Fitting a minibinder to a Thermaceae nuclease domain

A tryptophan sits in a helix near the end of this target, a PD-(D/E)XK nuclease domain-containing protein from Thermaceae, with a leucine, a tyrosine and an arginine close by. A 69-residue minibinder was modelled against that patch, and a script tried changes on the best design so far, the baseline. The structures and effects described here are a model's predictions, plausible but untested by experiment.

Target sequence: MSASLRERIKFLLEQILKNCGLNDYVVQEEYLSPLGSAIRETGRRVDIAVLRKENGELKPYLYIECKEQKTSGSAEDKLFRALEEAKRDRLLGVHSIVVFSGAGFRQSYERWAMVEGFVREEYADLWFKRFFCRE

Starting binder sequence: MRVLDLDEIEVDREYIRVRPDGEEELIRVIEKIDGSGRDYDVILFYRADGTLHVAEDLQIIPVEDVRRR

Predicted complex (target, then binder):
């Protein structure tokens, strides 16, 4: 049995934070963002949120959405929504990325995603290391 | 317009990335992954807005080539 993309990314992230000796971060799944949503009244639930300890408070630092499509389907439309939510997060001062994986995305959507700055799962290790560990 | 090969791109320098639709954007290259023995070259870079991106199959040209236009 294989883990979901969210589970794989959470594991990778926690290993990187540990290996780099970074103790000021807390990783939470299904995090209800205090920033709200671009379009949903009920708010925005983030797949993985990294919170940073600042003066005794936990504050959002990095949001990570995980989009996996093993076979073709309607998840491609969700990439556009994910991008708009990530742009809003960044405007409001929280780092935000979308990680994607799976053979089910059409090539044109994958190319568009890479152009727009989504992170392919294969590169997530590199991205997290450079983002957190200053290498 | 001269698209640079991976070995011509230097880390910690600015370049112009040409998007598939022809739009040009300033980037700062942070790391290169050599594609010899692989299907593609990968570049980690900062966009002008400070966001960190990783992408493959990029068209990269010198900043000077754009400024001369």

At the start, binder Leu52, on the fourth strand, lay against the target's Trp127, Arg130 and Phe131, and its backbone hydrogen-bonded to the tryptophan. The second and third strands covered target Leu126, while the first reached toward target Glu116.

Trial 1 made Y40P in a binder loop, where the tyrosine had no steady contact with the target. In the model, the change left the binder no more or less sticky, and the baseline stood. The binder docked differently, with the proline grazing target Arg120 and Tyr123.

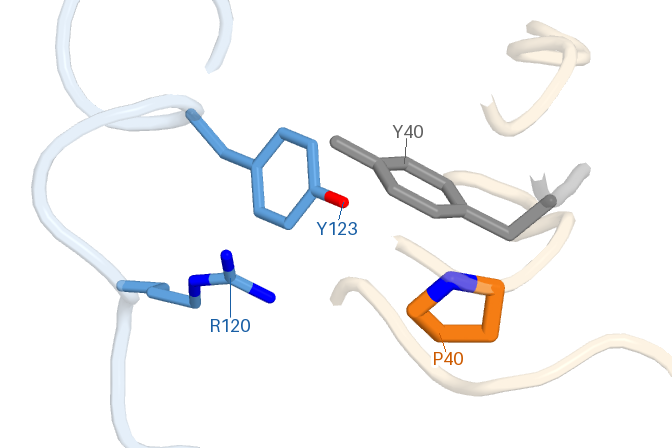
Y40P near target Arg120 and Tyr123, with the old side chain gray, the new one orange and target residues blue. The close-ups each come from a single predicted structure, whose polar contacts are dashed; the text counts only contacts that most of the models share.

Trial 2 paired V54W with A55F on the fourth strand. Val54 had rested against target Val119 and Tyr123, and Ala55 had brushed target Met114. The variant was predicted to bind about as strongly as the baseline and was not kept. It took another pose, with both new residues meeting target His95 and the phenylalanine also against target Arg90. The rings may have traded one surface for a comparable one.

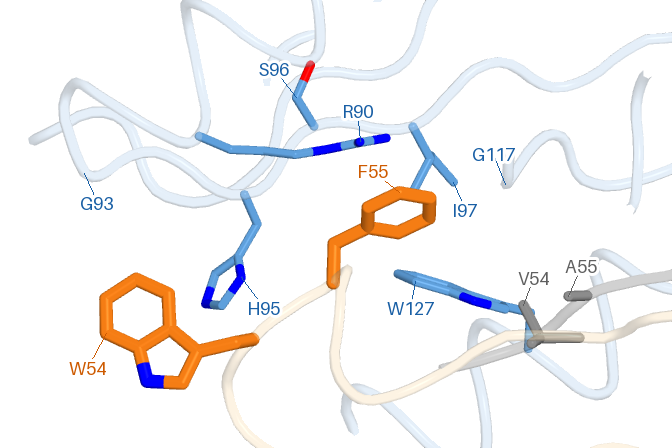
V54W and A55F near target Arg90, His95 and Trp127, with the old binder laid onto the new pose.

Trial 3 made I33V on the second strand, where the isoleucine lay against target Leu126. The model suggested a tighter binder, which became the baseline. Valine kept that contact, and binder Val54 gained one with target Trp127. Trimming a carbon while staying hydrophobic perhaps let the strands settle more snugly.

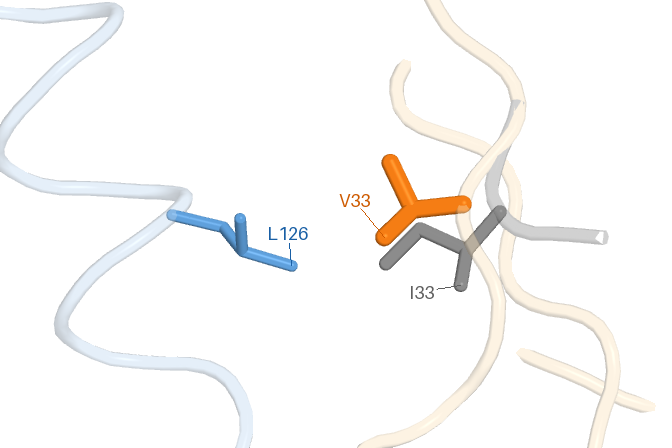
I33V beside target Leu126.

Trial 4 combined I30V, A55D and D57Q. Ile30, on the second strand, leaned on target Arg130, Ala55 brushed target Met114, and the loop residue Asp57 had no lasting partner. The changes made the modelled binder less sticky and were dropped. Val30 stayed with Arg130, but the pose changed, and Asp55 formed a salt bridge with target Arg90 while reaching target His95 and Ser96. Those new contacts evidently did not make up for leaving the old arrangement.

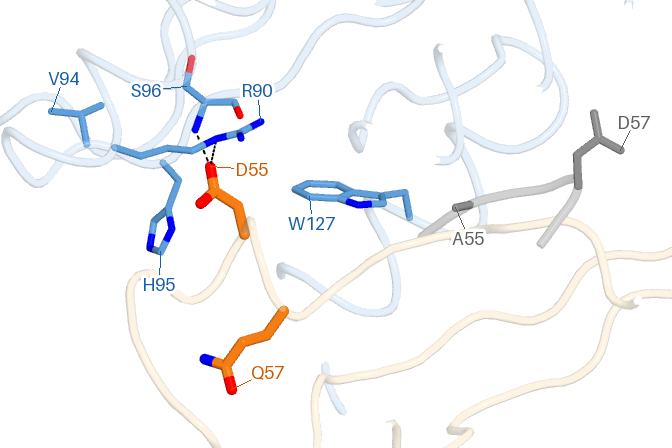
A55D and D57Q near target Arg90, His95 and Ser96, with the old binder laid onto the new pose.

Trial 5 tried A55D alone, replacing the alanine that skimmed target Met114. Binding was predicted to be weaker than the baseline's. The binder again docked elsewhere, with the aspartate against target His95, so in this background the added charge appeared enough to unsettle the pose.

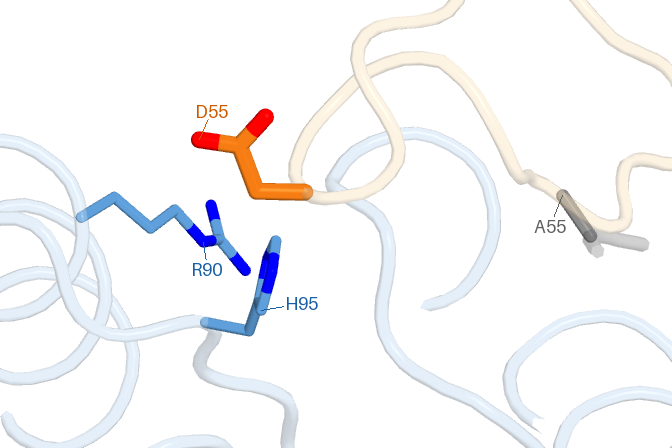
A55D near target Arg90 and His95, with the old binder laid onto the new pose.

Trial 6 returned to Y40P, with the tyrosine now lightly touching target Tyr123. This time the prediction was a looser binder. As before, the pose changed and the proline only grazed target Arg120 and Tyr123. Proline may bend the loop toward an arrangement that matched the starting design but fell short of the improved one.

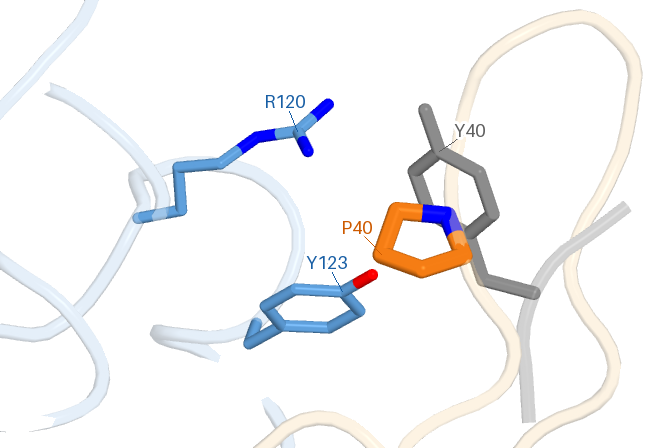
Y40P near target Arg120 and Tyr123.

Trial 7 made V54F, where the valine nestled among target Val119, Tyr123 and Trp127. The change left the binder less sticky in the model. The pose shifted, leaving the phenylalanine just within reach of target His95. Binder Glu31 and Tyr40 found new partners, but Val33 lost target Leu126 and Leu52 lost target Trp127. Like the earlier tryptophan, the ring was probably too large for the valine's niche, though here the new position did not compensate.

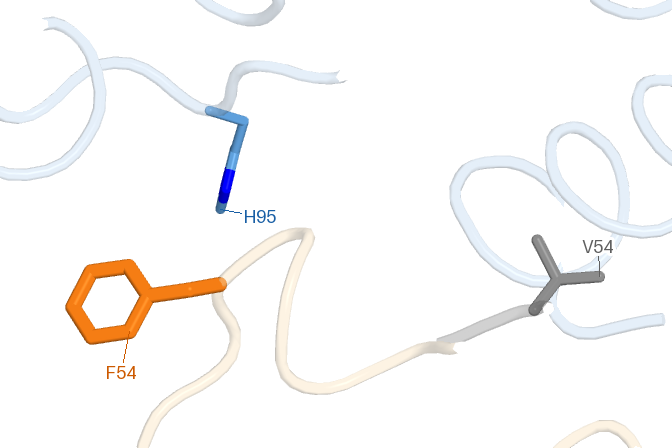
V54F near target His95, with the old binder laid onto the new pose.

Trial 8 made R19N on the first strand, where the arginine formed a salt bridge with target Glu116. The variant was expected to bind more strongly and became the baseline. The asparagine settled against target Val115 instead. An exposed salt bridge is often worth little because water competes for both charges, and a compact side chain may simply have fitted better.

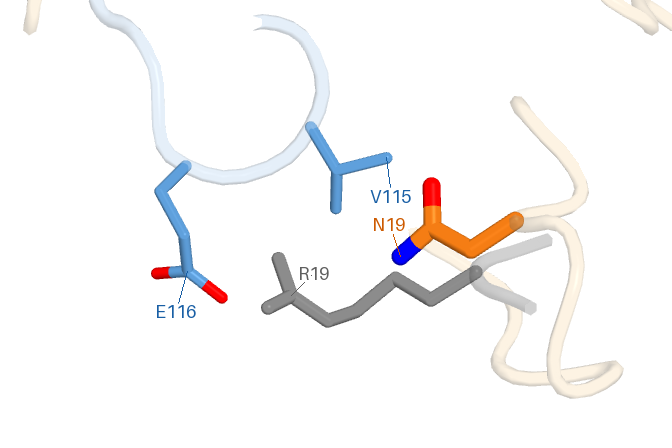
R19N beside target Val115 and Glu116.

Trial 9 combined R17T, R47L and V54A. Arg17, on the first strand, hydrogen-bonded to the backbone of target Val115, and Arg47, on the third, to that of Val115 and Glu116. Val54 sat against target Tyr123 and Trp127. The computed result was a far looser binder, which the model could not place reliably. Shorter side chains probably gave up both the polar reach and the hydrophobic fit, though the blame could not be divided.

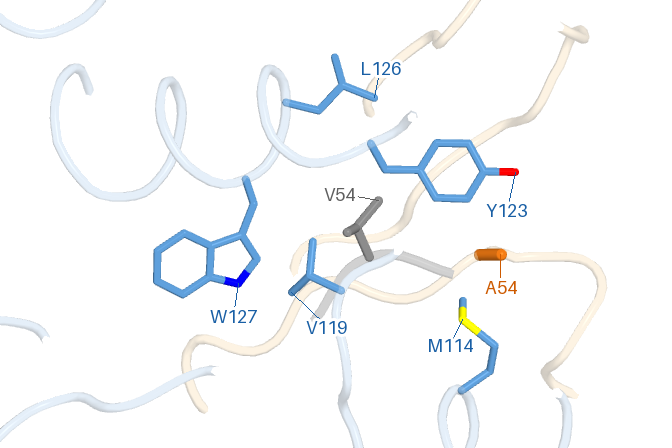
V54A near target Tyr123 and Trp127, with the variant laid onto the earlier design's pose.

Trial 10 paired I30V with D39G. Ile30 lay along target Arg130, while Asp39, in a loop, had no steady partner. The pair made the modelled binder stickier and was carried forward. Val30 kept the contact and added a hydrogen bond from its backbone to Arg130, and Gly39 stayed clear of the target. The smaller valine may have let the arginine approach, or glycine may have eased the loop.

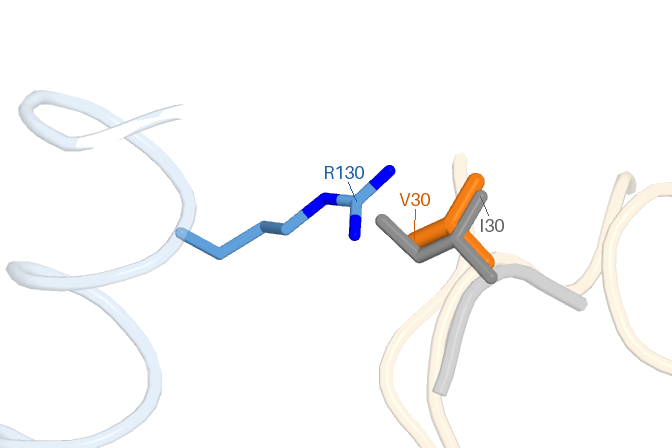
I30V beside target Arg130.

Trial 11 made R38Y and L44D. Arg38, in a loop, skimmed target Glu122 and Tyr123, and Leu44, on the third strand, pressed against target Leu126 and Arg130. Predicted binding was far weaker, and no dependable pose emerged. Burying a charge beside Leu126 was the likelier problem, although the tyrosine was not tested separately.

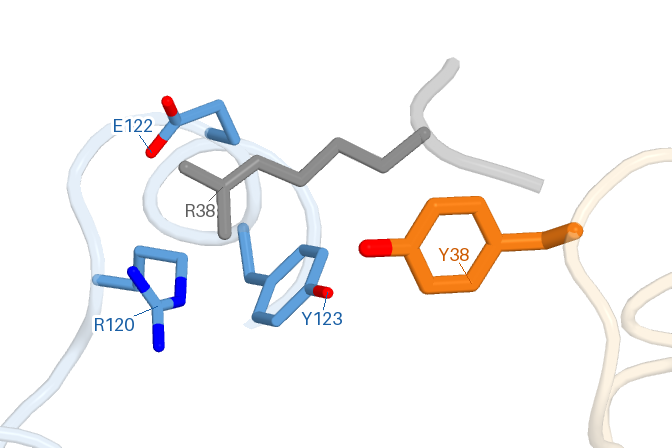
R38Y near target Glu122 and Tyr123, with the variant laid onto the earlier design's pose.

Trial 12 combined N19R, Y40P and D57Q. Asn19 rested on target Val115, Tyr40 brushed target Tyr123, and Asp57 had no regular contact. The model pointed to a looser binder. The restored arginine only grazed Val115, while binder Arg17 lost a hydrogen bond to the backbone of target Met114 and binder Thr51 lost target Arg90. Both arginine 19 and proline 40 had fared worse before, so either could have contributed.

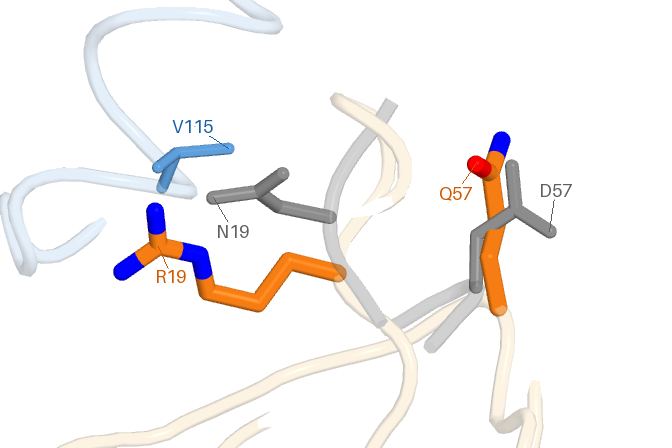
N19R and D57Q, with target Val115.

Trial 13 paired N19R with A55D, replacing residues that lay against target Val115 and skimmed target Met114, respectively. The modelled binder became far less sticky. It adopted a different pose, with Arg19 hardly reaching Val115 and Asp55 finding no steady partner. The costs seen earlier for each residue may have added up.

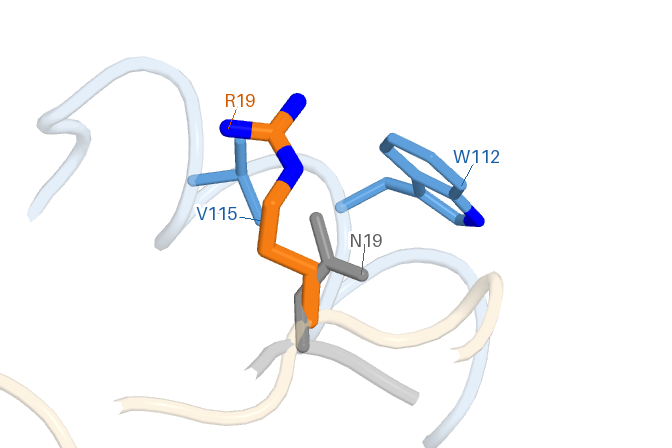
N19R near target Trp112 and Val115.

Trial 14 made N19S, L52M and E56N. Asn19 touched target Val115, and Leu52 met target Trp127, Arg130 and Phe131. The loop residue Glu56 formed a salt bridge with target Arg120 and hydrogen-bonded to target Tyr123 while lying against it. The variant was predicted to bind far more weakly. Methionine kept the leucine's contacts, but Ser19 scarcely reached Val115, Asn56 retained only the hydrogen bond, and binder Arg17 let go of target Met114. The shorter side chains at the edges were plausible culprits, though a flexible methionine could also have cost something.

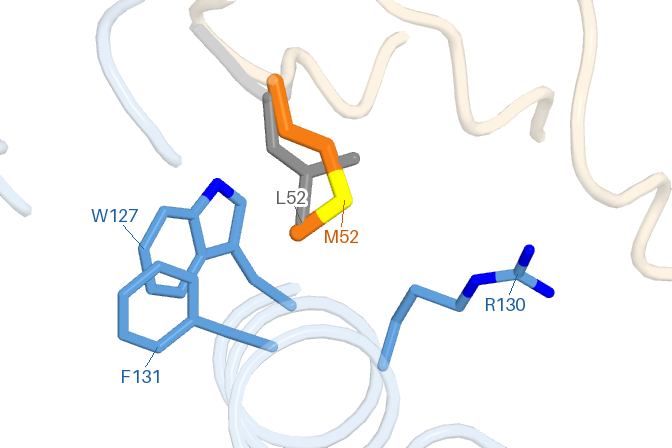
L52M among target Trp127, Arg130 and Phe131.

Trial 15 combined L6F, A55D and D57Q. The loop residues Leu6 and Asp57 had no steady target contacts, and Ala55 brushed target Met114. The prediction was a tighter binder, and all three changes entered the baseline. This time Asp55 settled against Met114, and binder Tyr40 against target Tyr123, while Phe6 and Gln57 stayed off the target. Binder Glu56 lost its salt bridge, and Arg17 its bond to Met114. The contacts did not clearly explain the gain, but the aspartate's effect seemed to depend on the surrounding sequence.

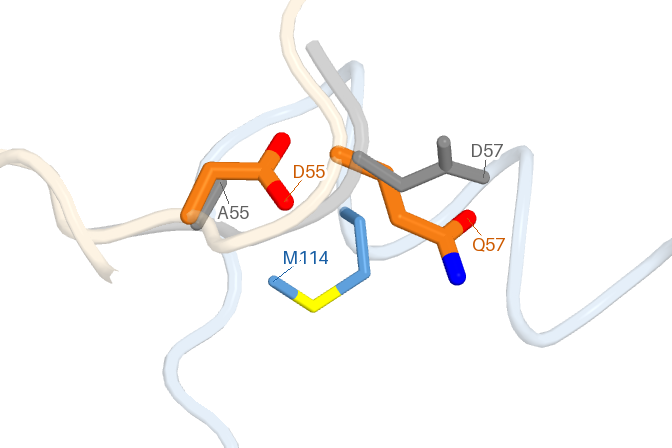
A55D and D57Q, with target Met114.

Trial 16 made R17V, R38N and R47E. Arg17 and Arg47 hydrogen-bonded to the backbone of target Val115 and Glu116, respectively. Arg38 now bonded to the backbone of target Glu122, formed a salt bridge with target Asp125 and lay against target Leu126. In the model the binder became far less sticky, with no trustworthy placement. The replacements probably could not reach those partners, and the new glutamate may have been repelled by Glu116.

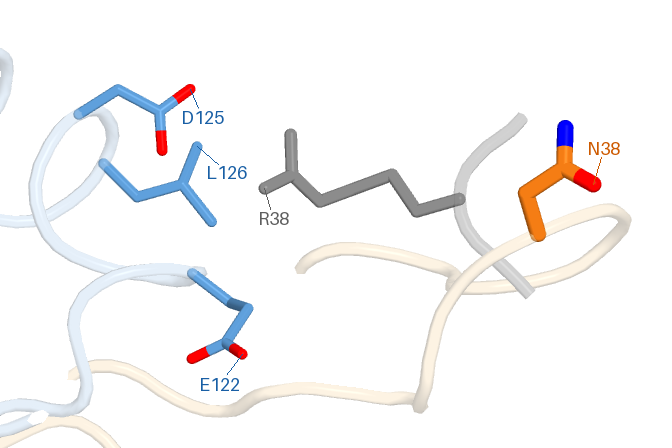
R38N near target Glu122, Asp125 and Leu126, with the variant laid onto the earlier design's pose.

Trial 17 combined V30D, V54A and D55Y. Val30 held target Arg130, Val54 met target Tyr123 and Trp127, and Asp55 rested on target Met114. Binding was expected to be far weaker. Asp30 formed a salt bridge with Arg130, but the pose slid, Ala54 and Tyr55 made only glancing contacts, and binder Leu52 lost target Phe131. A charge pair apparently could not replace the lost hydrophobic fit.

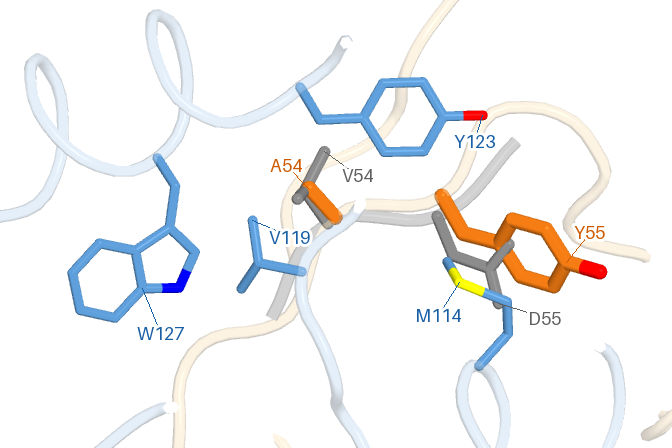
V54A and D55Y near target Met114, Tyr123 and Trp127.

Trial 18 paired H53Q with D55A on the fourth strand, where His53 lay over target Gly117 and Asp55 against target Met114. The model indicated a far looser binder. Both contacts survived, and Gln53 even added hydrogen bonds to the backbone of target Met114 and Val115, though binder Asn19 lost Val115. The contacts left so large a drop mostly unexplained.

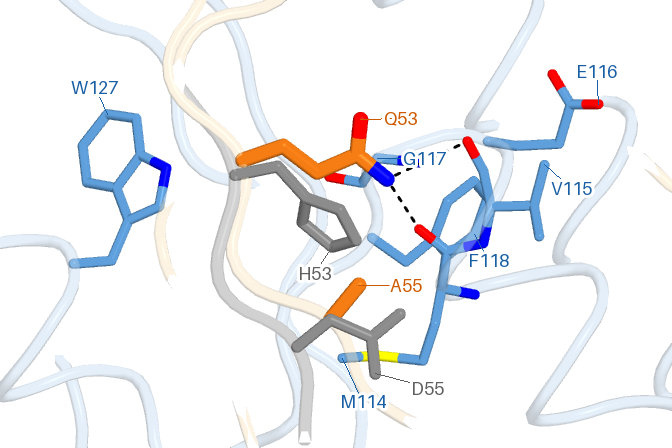
H53Q and D55A near target Met114, Val115 and Gly117.

The best design was the one from trial 15, carrying L6F, R19N, I30V, I33V, D39G, A55D and D57Q. It was predicted to bind far better than the starting design, with a confidently modelled interface.

Final binder sequence: MRVLDFDEIEVDREYIRVNPDGEEELIRVVEKVDGSGRGYDVILFYRADGTLHVDEQLQIIPVEDVRRR

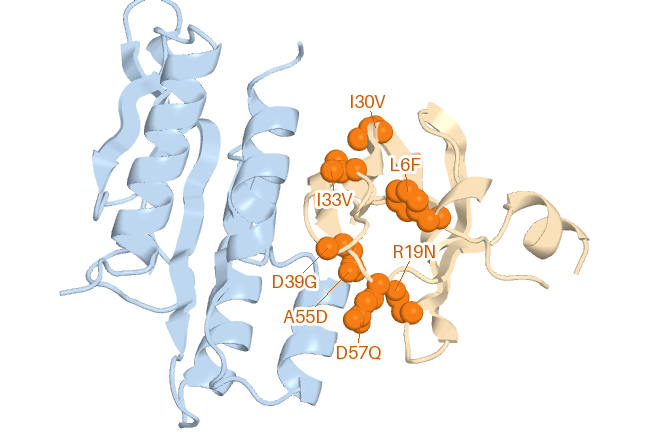
The final complex, with the target pale blue, the binder pale orange and side chains that differ from the start as orange spheres.

The predictions favor a binder that covers the target's Tyr123, Leu126, Trp127, Arg130 and Phe131 with modest hydrophobic side chains. On the binder, that meant valines at 30, 33, 42 and 54 and leucines at 44 and 52, with backbone hydrogen bonds from 52 to target Trp127 and from 30 to target Arg130. Position 54 seemed particular about size, since aromatic rings came with a displaced binder and alanine appeared only in much weaker predicted binders.

Around that center, the predictions favor long arginines at binder positions 17, 38 and 47, reaching the target's backbone and Asp125, and a compact asparagine at 19 against target Val115. Binder Tyr40 and Glu56 beside target Tyr123, and His53 over target Gly117, looked worth keeping, though much of this evidence came from grouped changes. Aspartate at 55 suited only the final background. The predictions argue against proline at 40, charges in the hydrophobic center, and trading a close fit for a salt bridge.